# Minibinder candidates against a rhodanese domain-containing protein

The target is a rhodanese domain-containing protein from the Asgard group, and the sequence may cover only one of its domains.

Target sequence: MKRKLITRFRSIYLVDTFMKIMINRVRTGKWHVPEITPDELYEKIDSNQSPLLIYVLRIVGEDGLIPDIKRIHTRKLISYVDCLESFKEKEVVTVCGGGGMSLVAAEIMIEAGFKNVKSLNGGMQLWKKQGYPIDSYDVLMNREK

Starting binder sequence: PSELQLIAFELLAIQKRELLRAVDKIEEKEDEDDDDEEAEDEFERLFESPFRKMKKIIEKIDEENQ

Structure prediction before any mutation:
């Protein structure tokens, strides 16, 4: 019972946060959450200046994920933000499949005091489309063992 | 608001309704171990699946404002 209420509260919070972000984008033409493009992110990775990468969905697309990305789905991230105090000054990039849920995750982190958070524009879909490096699903599953 | 904005708001209202139904499904499961994986996966799909269509509409709105 207690766990179900916490999960429900967090899920409603995600929906409300997403709707606020999207309604504001449609009305004003601007995201309240900063974005980074795949080109910009790859430049940082290629120059050994990679941010902390967080993949924020449970579902991993069949193509895989950006190398060295951490997997913390958004409801779990909500419970972790207070525990990540030492990372609040660090550059962070949130990533999802298409770039929607990662906007919500970035907003949650920003509201929790993270100073330098961006969402990856276009998510893994655009990253893959532009030909940037991906660890395949098989590689990801073997590493977690 | 423009016609594209009205369409975007209507799609968001539909998506919100579907997302809240998915939240109710999470509460109905009796799973005790880890999380309710099937319901959580459905919830994530409801975020991700419509976002591509919404993004195209937003891009068209941006084009009208240029």
């Amino acid at each position: 019972m207690k766990r179900k209420l916490i999960t429900r509260f967090r899920s409603i919070y995600l929906v409300d946060t997403f709707m606020k972000i999207m309604i504001n984008r449609v009305r004003t033409g601007k995201w309240h959450v900063p974005e980074i493009t795949p080109d910009e992110l790859y430049e940082k990775i290629d120059s050994n200046q990679s941010p902390l990468l967080i993949y924020v969905l449970r579902i991993v697309g069949e193509d895989g994920l950006i190398p060295d990305i951490k997997r913390i789905h958004t409801r779990k991230l909500i419970s972790y933000v207070d525990c990540l105090e030492s990372f609040k000054e660090k550059e962070v990039v949130t990533v999802c499949g298409g770039g929607g849920m990662s906007l919500v995750a970035a907003e949650i982190m920003i509201e929790a005091g993270f100073k330098n958070v961006k969402s990856l524009n276009g998510g893994m879909q655009l990253w893959k489309k532009q030909g940037y490096p991906i660890d395949s699903y098989d590689v990801l599953m073997n590493r977690e063992k | 608001p423009s016609e594209l904005q009205l369409i975007a708001f209507e799609l968001l209202a539909i998506q919100k309704r579907e997302l809240l139904r998915a939240v109710d499904k999470i509460e109905e499961k009796e799973d005790e171990d880890d999380d309710d994986e099937e319901a959580e996966d459905e919830f994530e799909r409801l975020f991700e699946s419509p976002f591509r269509k919404m993004k195209k509409i937003i891009e068209k709105i941006d084009e009208e404002n240029q």

Every structure and every effect on binding described here is computed, not measured.

## 1. Phe47Met

The starting design is the first reference. Its Phe47, in the second helix, rests against target Leu14, Val15, Phe18 and Met101. Replacing it with methionine is predicted to be beneficial, and this candidate becomes the reference.

Met47 keeps only Phe18 and Met101, while binder Leu12 and Leu19 now also reach target Phe18. A flexible hydrophobic side chain may let both helices settle around that ring more easily than a rigid aromatic one does.

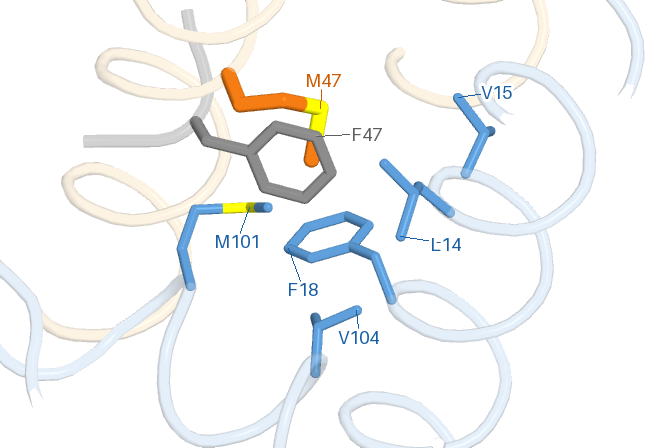
Phe47Met near target Leu14, Val15, Phe18, Met101 and Val104, with the old side chain in gray, the new one in orange and the target's residues in blue. The close-ups each come from a single predicted structure, whose polar contacts are dashed; the description keeps to bonds found in a majority of the models.

## 2. Asp31Glu and Glu44Tyr

Asp31, in the binder's loop, only grazes target Lys4. Glu44, in the second helix, lies along target Leu57, Arg58 and Ile59 and hydrogen-bonds to the backbone of the last two. The candidate comes out behind in the prediction and is dropped.

Glu31 finds no lasting partner. Tyr44 keeps Leu57 but turns toward target Thr74 and Met101, bonding to the backbone of Thr74 and Arg75. The bulky ring may fit this site poorly, though the two replacements cannot be judged separately.

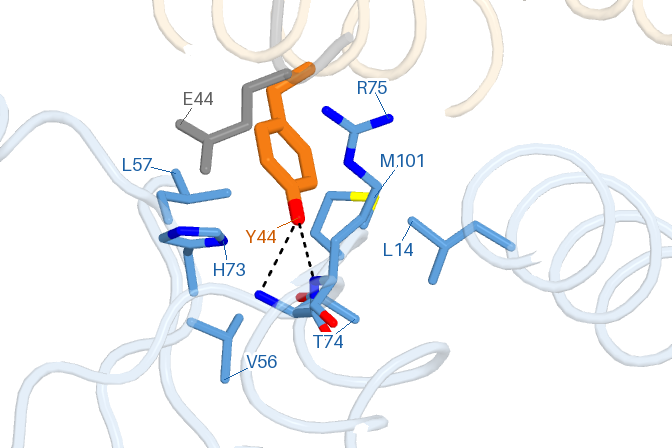
Glu44Tyr with target Leu14, Val56, Leu57, His73, Thr74, Arg75 and Met101.

## 3. Glu37Asp

Glu37, early in the binder's second helix, lies against target Arg58 and forms a salt bridge with it. Shortening it to aspartate is disfavored by the calculation, so the reference stands.

Asp37 hardly reaches Arg58. Binder Glu40 picks up a salt bridge to that arginine but loses its contact with target His73. Since the charge is unchanged, reach is the likely issue, perhaps along with aspartate's weaker preference for helices.

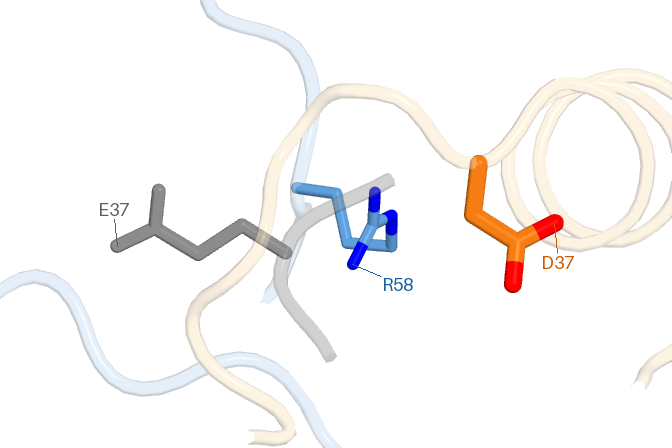
Glu37Asp beside target Arg58, with the old binder laid onto the new pose.

## 4. Phe9Tyr

In the binder's first helix, Phe9 covers target Ile23, Val26 and Arg27. Adding a hydroxyl to the ring is predicted to be neutral, and the replacement is not kept.

Of those partners, Tyr9 retains only Val26. The smaller footprint carries no evident cost, which suggests that this end of the interface has some latitude.

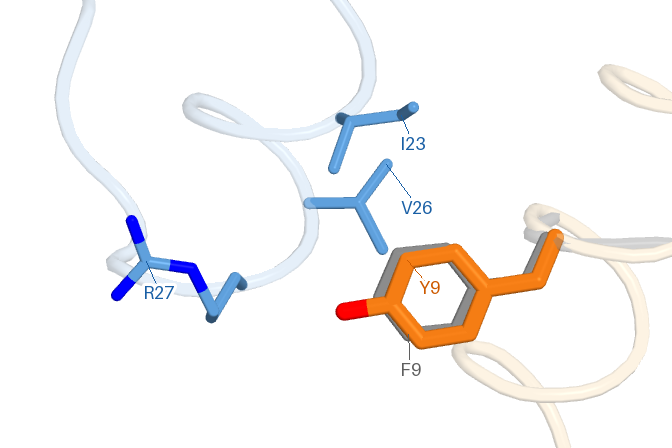
Phe9Tyr with target Ile23, Val26 and Arg27.

## 5. Ala39Arg

Ala39, in the binder's second helix, has only a glancing contact with target Arg75. With arginine here, the candidate comes out level in the prediction and the reference is unchanged.

Arg39 is just as marginal to the interface, and it can probably keep its charge away from the target's arginine. Binder Glu27 gains a salt bridge to Arg75 and a contact with target Thr7, with no net benefit.

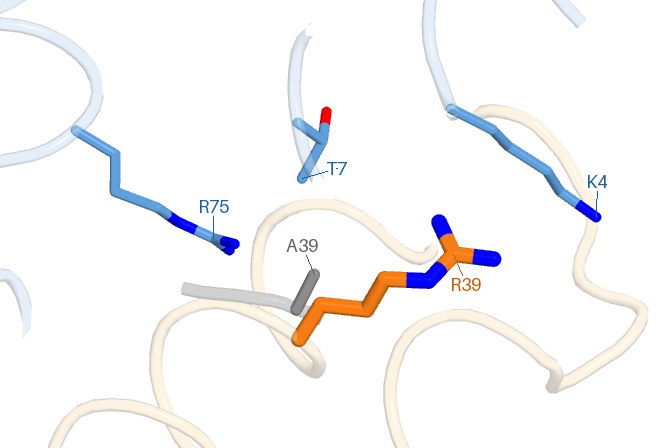
Ala39Arg near target Lys4, Thr7 and Arg75.

## 6. Asp36Thr

Asp36, near the start of the binder's second helix, makes a backbone hydrogen bond to target Arg75. Threonine in its place is computed to be unfavorable and is discarded.

Thr36 has no stable contact with the target, and binder Glu40 leaves target His73. Because the lost bond involves the backbone, the effect may be indirect. Aspartate suits the first turn of a helix, and its charge complements this basic part of the target.

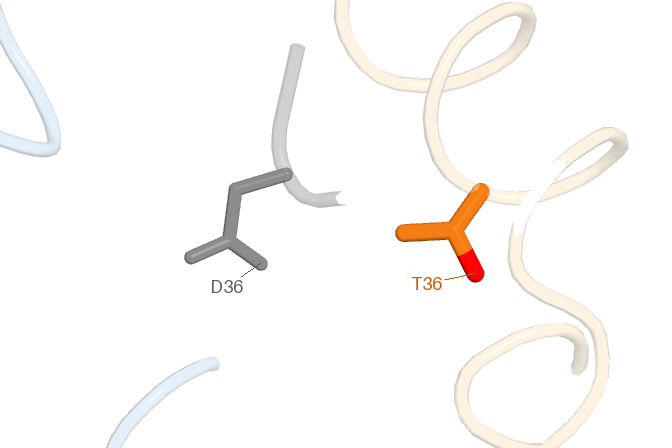
Asp36Thr, with the old binder laid onto the new pose and no target residue close enough to be drawn.

## 7. Glu44Arg

This replacement reverses the charge of binder Glu44, which contacts target Leu57, Arg58 and Ile59 and accepts backbone hydrogen bonds there. The calculation neither favors nor disfavors it, and Glu44 stays.

Arg44 merely brushes Leu57, and the hydrogen bonds are gone. They therefore seem dispensable, however convincing they look in the model. A long, flexible side chain may simply move aside, an option less open to the tyrosine of candidate 2.

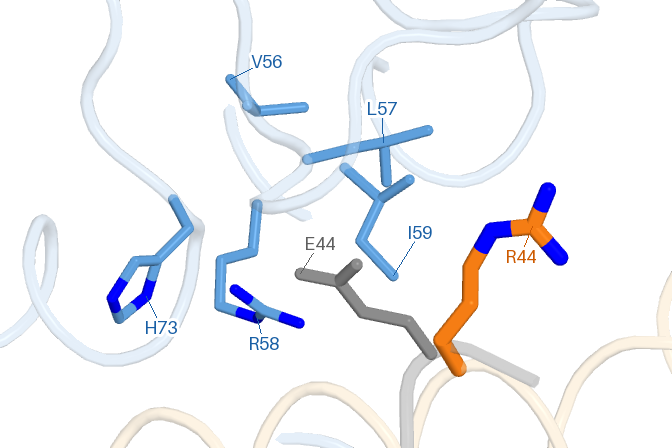
Glu44Arg with target Val56, Leu57, Arg58, Ile59 and His73.

## 8. Ile58Trp

Toward the end of the binder's second helix, Ile58 leans on target Arg25. Tryptophan is predicted to be neutral here and is not carried forward.

The larger ring keeps Arg25 and adds target Met22 and Trp31. Meanwhile, binder Leu12 loses target Phe18 and binder Glu37 loses its close packing with target Arg58. There appears to be room for bulk, but local gains may be offset by shifts elsewhere.

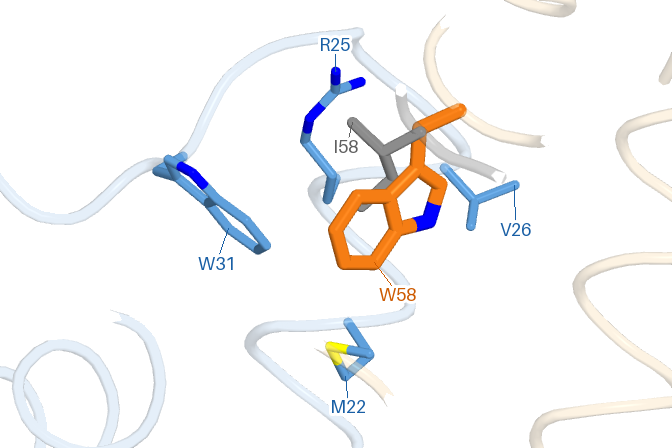
Ile58Trp among target Met22, Arg25, Val26 and Trp31.

## 9. Glu27Ile and Asp31Phe

Glu27, late in the binder's first helix, touches target Arg8 and hydrogen-bonds to its backbone, while Asp31 in the loop skims target Lys4. Making both hydrophobic is computed to make little difference, so the reference holds.

Ile27 lies against target Lys4, Thr7 and Arg8, whereas Phe31 has no persistent partner. Binder Glu40 loses its salt bridge to target Arg75. New packing may offset lost polar interactions, but this charged surface shows no net preference for the hydrophobic pair.

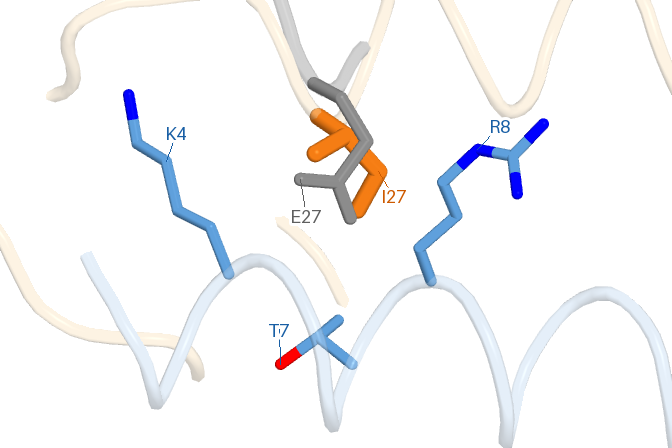
Glu27Ile beside target Lys4, Thr7 and Arg8.

## 10. Glu40Leu

Glu40, in the binder's second helix, contacts target Arg58 and His73, hydrogen-bonds to Thr74 and forms a salt bridge with Arg75. Leucine is predicted to destabilize the complex severely, and the candidate is set aside.

Leu40 touches only Arg75, and binder Leu12 and Pro50 both lose target Phe18. Removing an acid from between two arginines plausibly leaves this polar site poorly satisfied in the current reference. The salt bridge alone is unlikely to explain the drop, since candidate 9 loses it without a net penalty.

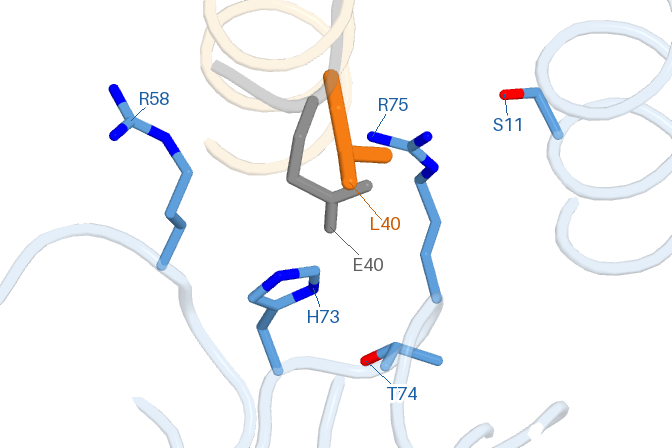
Glu40Leu with target Ser11, Arg58, His73, Thr74 and Arg75.

## 11. Leu12Met and Leu20Pro

Both positions belong to the binder's first helix. Leu12 nestles among target Phe18, Met19, Met22 and Ile23, and Leu20 meets target Val15. The pair is strongly disfavored by the calculation and is not retained.

The model cannot place this binder reliably, so there are no new contacts to interpret. Proline is the likelier cause, because it lacks the backbone hydrogen a helix needs and tends to kink it. Methionine at position 12 is not assessed alone.

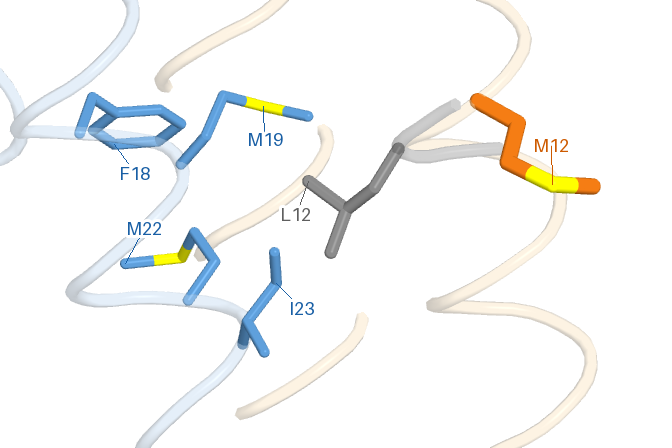
Leu12Met with target Phe18, Met19, Met22 and Ile23.

## 12. Gln15Glu and Phe51Asp

Gln15, in the binder's first helix, is at the fringe of target Phe18. Phe51, in the second, sits among target Phe18, Met22, Gly100, Met101 and Val104. This candidate comes out far behind in the prediction, leaving the reference in place.

Asp51 holds no consistent contact, Glu15 moves against Phe18, and binder Leu12 loses target Phe18 and Met19. Trading a well-packed ring for a small charged group probably does most of the damage, although the new acid beside Phe18 may contribute.

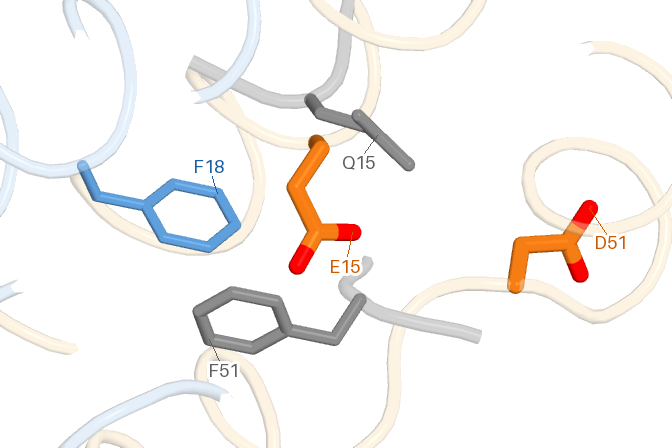
Phe51Asp and Gln15Glu near target Phe18, with the old binder laid onto the new pose.

## 13. Asp41Gln and Glu44Val

Asp41, in the binder's second helix, forms a salt bridge with target Arg58 and touches Ile59. One turn along, Glu44 runs beside target Leu57 and bonds to the backbone of Arg58 and Ile59. Together the replacements are computed to be highly unfavorable, and neither is kept.

Gln41 retains only Ile59, and Val44 scarcely meets Leu57. Candidate 7 tolerates losing Glu44, so the cause may be the lost Asp41 salt bridge, the removal of both acids at once, or valine's poor fit in a helix.

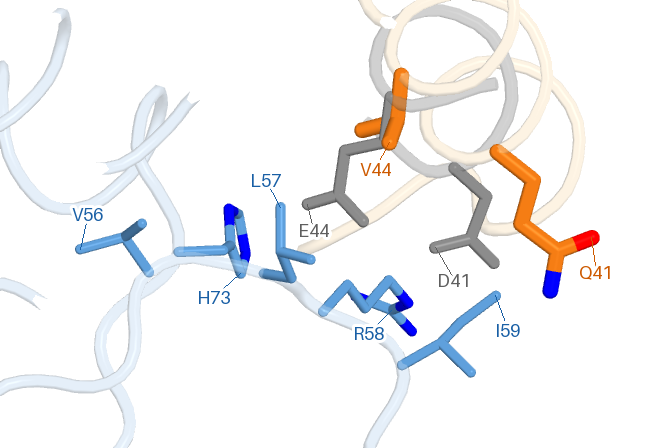
Glu44Val and Asp41Gln with target Val56, Leu57, Arg58, Ile59 and His73.

## 14. Glu27Asp and Lys55Met

Binder Glu27 contacts target Arg8 and its backbone. Lys55, in the binder's second helix, hydrogen-bonds to the backbone of target Gly98. The two replacements are predicted to stabilize the complex, and this candidate becomes the reference.

Asp27 touches target Thr7, hydrogen-bonds to Ser11 and forms a salt bridge with Arg75, as does binder Glu30. Met55 settles against target Trp31. The shorter acid seems to fit its polar neighbors, and methionine suits an aromatic surface, but either replacement or both could account for the gain.

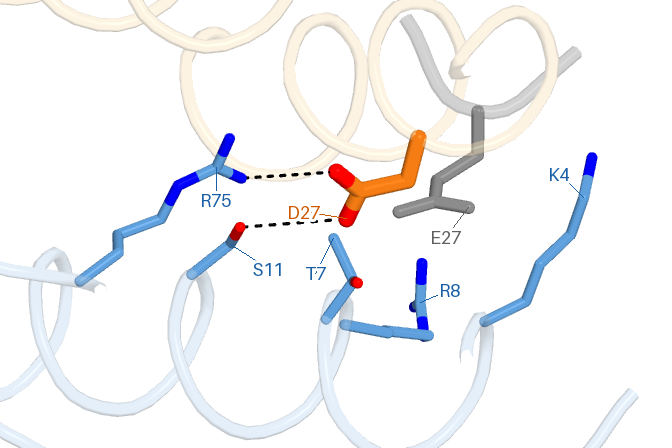
Glu27Asp with target Lys4, Thr7, Arg8, Ser11 and Arg75.

## 15. Leu19Met and Glu40Ile

Leu19, in the binder's first helix, contacts target Val15 and Phe18. In the new reference, Glu40 touches target Arg58, hydrogen-bonds to His73 and pairs with Arg75. The prediction puts the candidate about even with the reference, and it is not adopted.

Met19 keeps both partners, while Ile40 keeps only Arg58. The contrast with Glu40Leu may arise because this reference supplies Asp27 and Glu30 as additional partners for Arg75. Isoleucine's shape or compensation by Met19 could also be responsible.

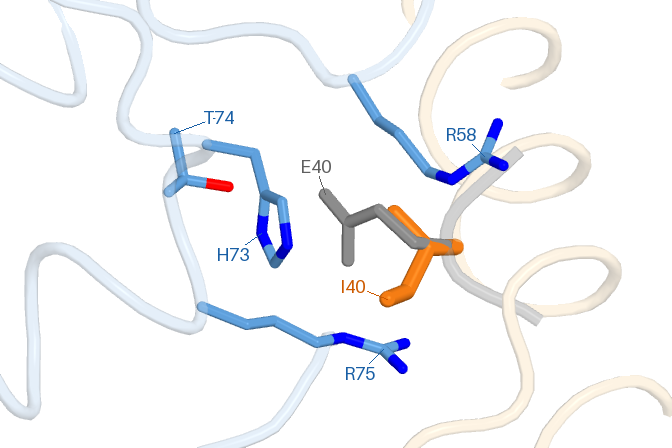
Glu40Ile with target Arg58, His73, Thr74 and Arg75.

## 16. Val23Ala

Val23, in the binder's first helix, abuts target Ser11. Trimming it to alanine is predicted to be neutral, so valine remains.

Ala23 keeps Ser11 and, along with binder Asp24, reaches target Ile12. Binder Lys16 loses its salt bridge to target Asp16. The smaller side chain may allow a closer local approach that is balanced by losses farther along the helix.

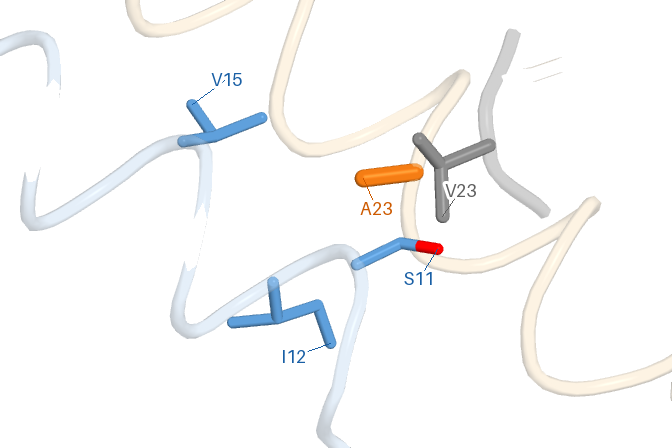
Val23Ala beside target Ser11, Ile12 and Val15.

## The final design

Candidate 14 is the best overall, carrying Glu27Asp, Phe47Met and Lys55Met. It comes out ahead of the starting design in the prediction, and its interface is modelled with confidence.

Final binder sequence: PSELQLIAFELLAIQKRELLRAVDKIDEKEDEDDDDEEAEDEFERLMESPFRKMMKIIEKIDEENQ

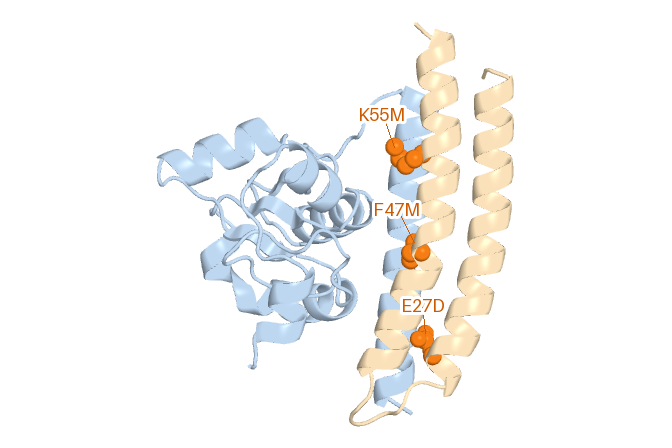
The whole final complex, with the target in pale blue, the binder in pale orange and the side chains that differ from the start as orange spheres.

## What this target wants from a binder

The predictions favor a hydrophobic face over target Val15, Phe18, Met19, Met22 and Met101, supplied by binder Leu12, Leu19, Leu20, Met47 and Phe51. Methionine is favored over phenylalanine at 47, and a large nonpolar residue appears important at 51. Met55 extends this face to target Trp31, though its benefit is seen only together with Asp27.

They also favor acids around target Arg58 and Arg75. Binder Glu37 and Asp41 serve Arg58, while Asp27, Glu30 and Glu40 serve Arg75. Side-chain length seems to matter, with glutamate preferred at 37. Asp36 is worth preserving, and Glu40 is the safer choice, especially without other acids near Arg75.

The replacements tried at binder positions 9, 23, 39 and 58 are computed to be neutral, as is arginine at 44, so extra contacts alone are a poor guide. The predictions argue against proline within the first helix, charge in the hydrophobic face, and removing the acids at 41 and 44 together, although each of these warnings rests on a paired replacement.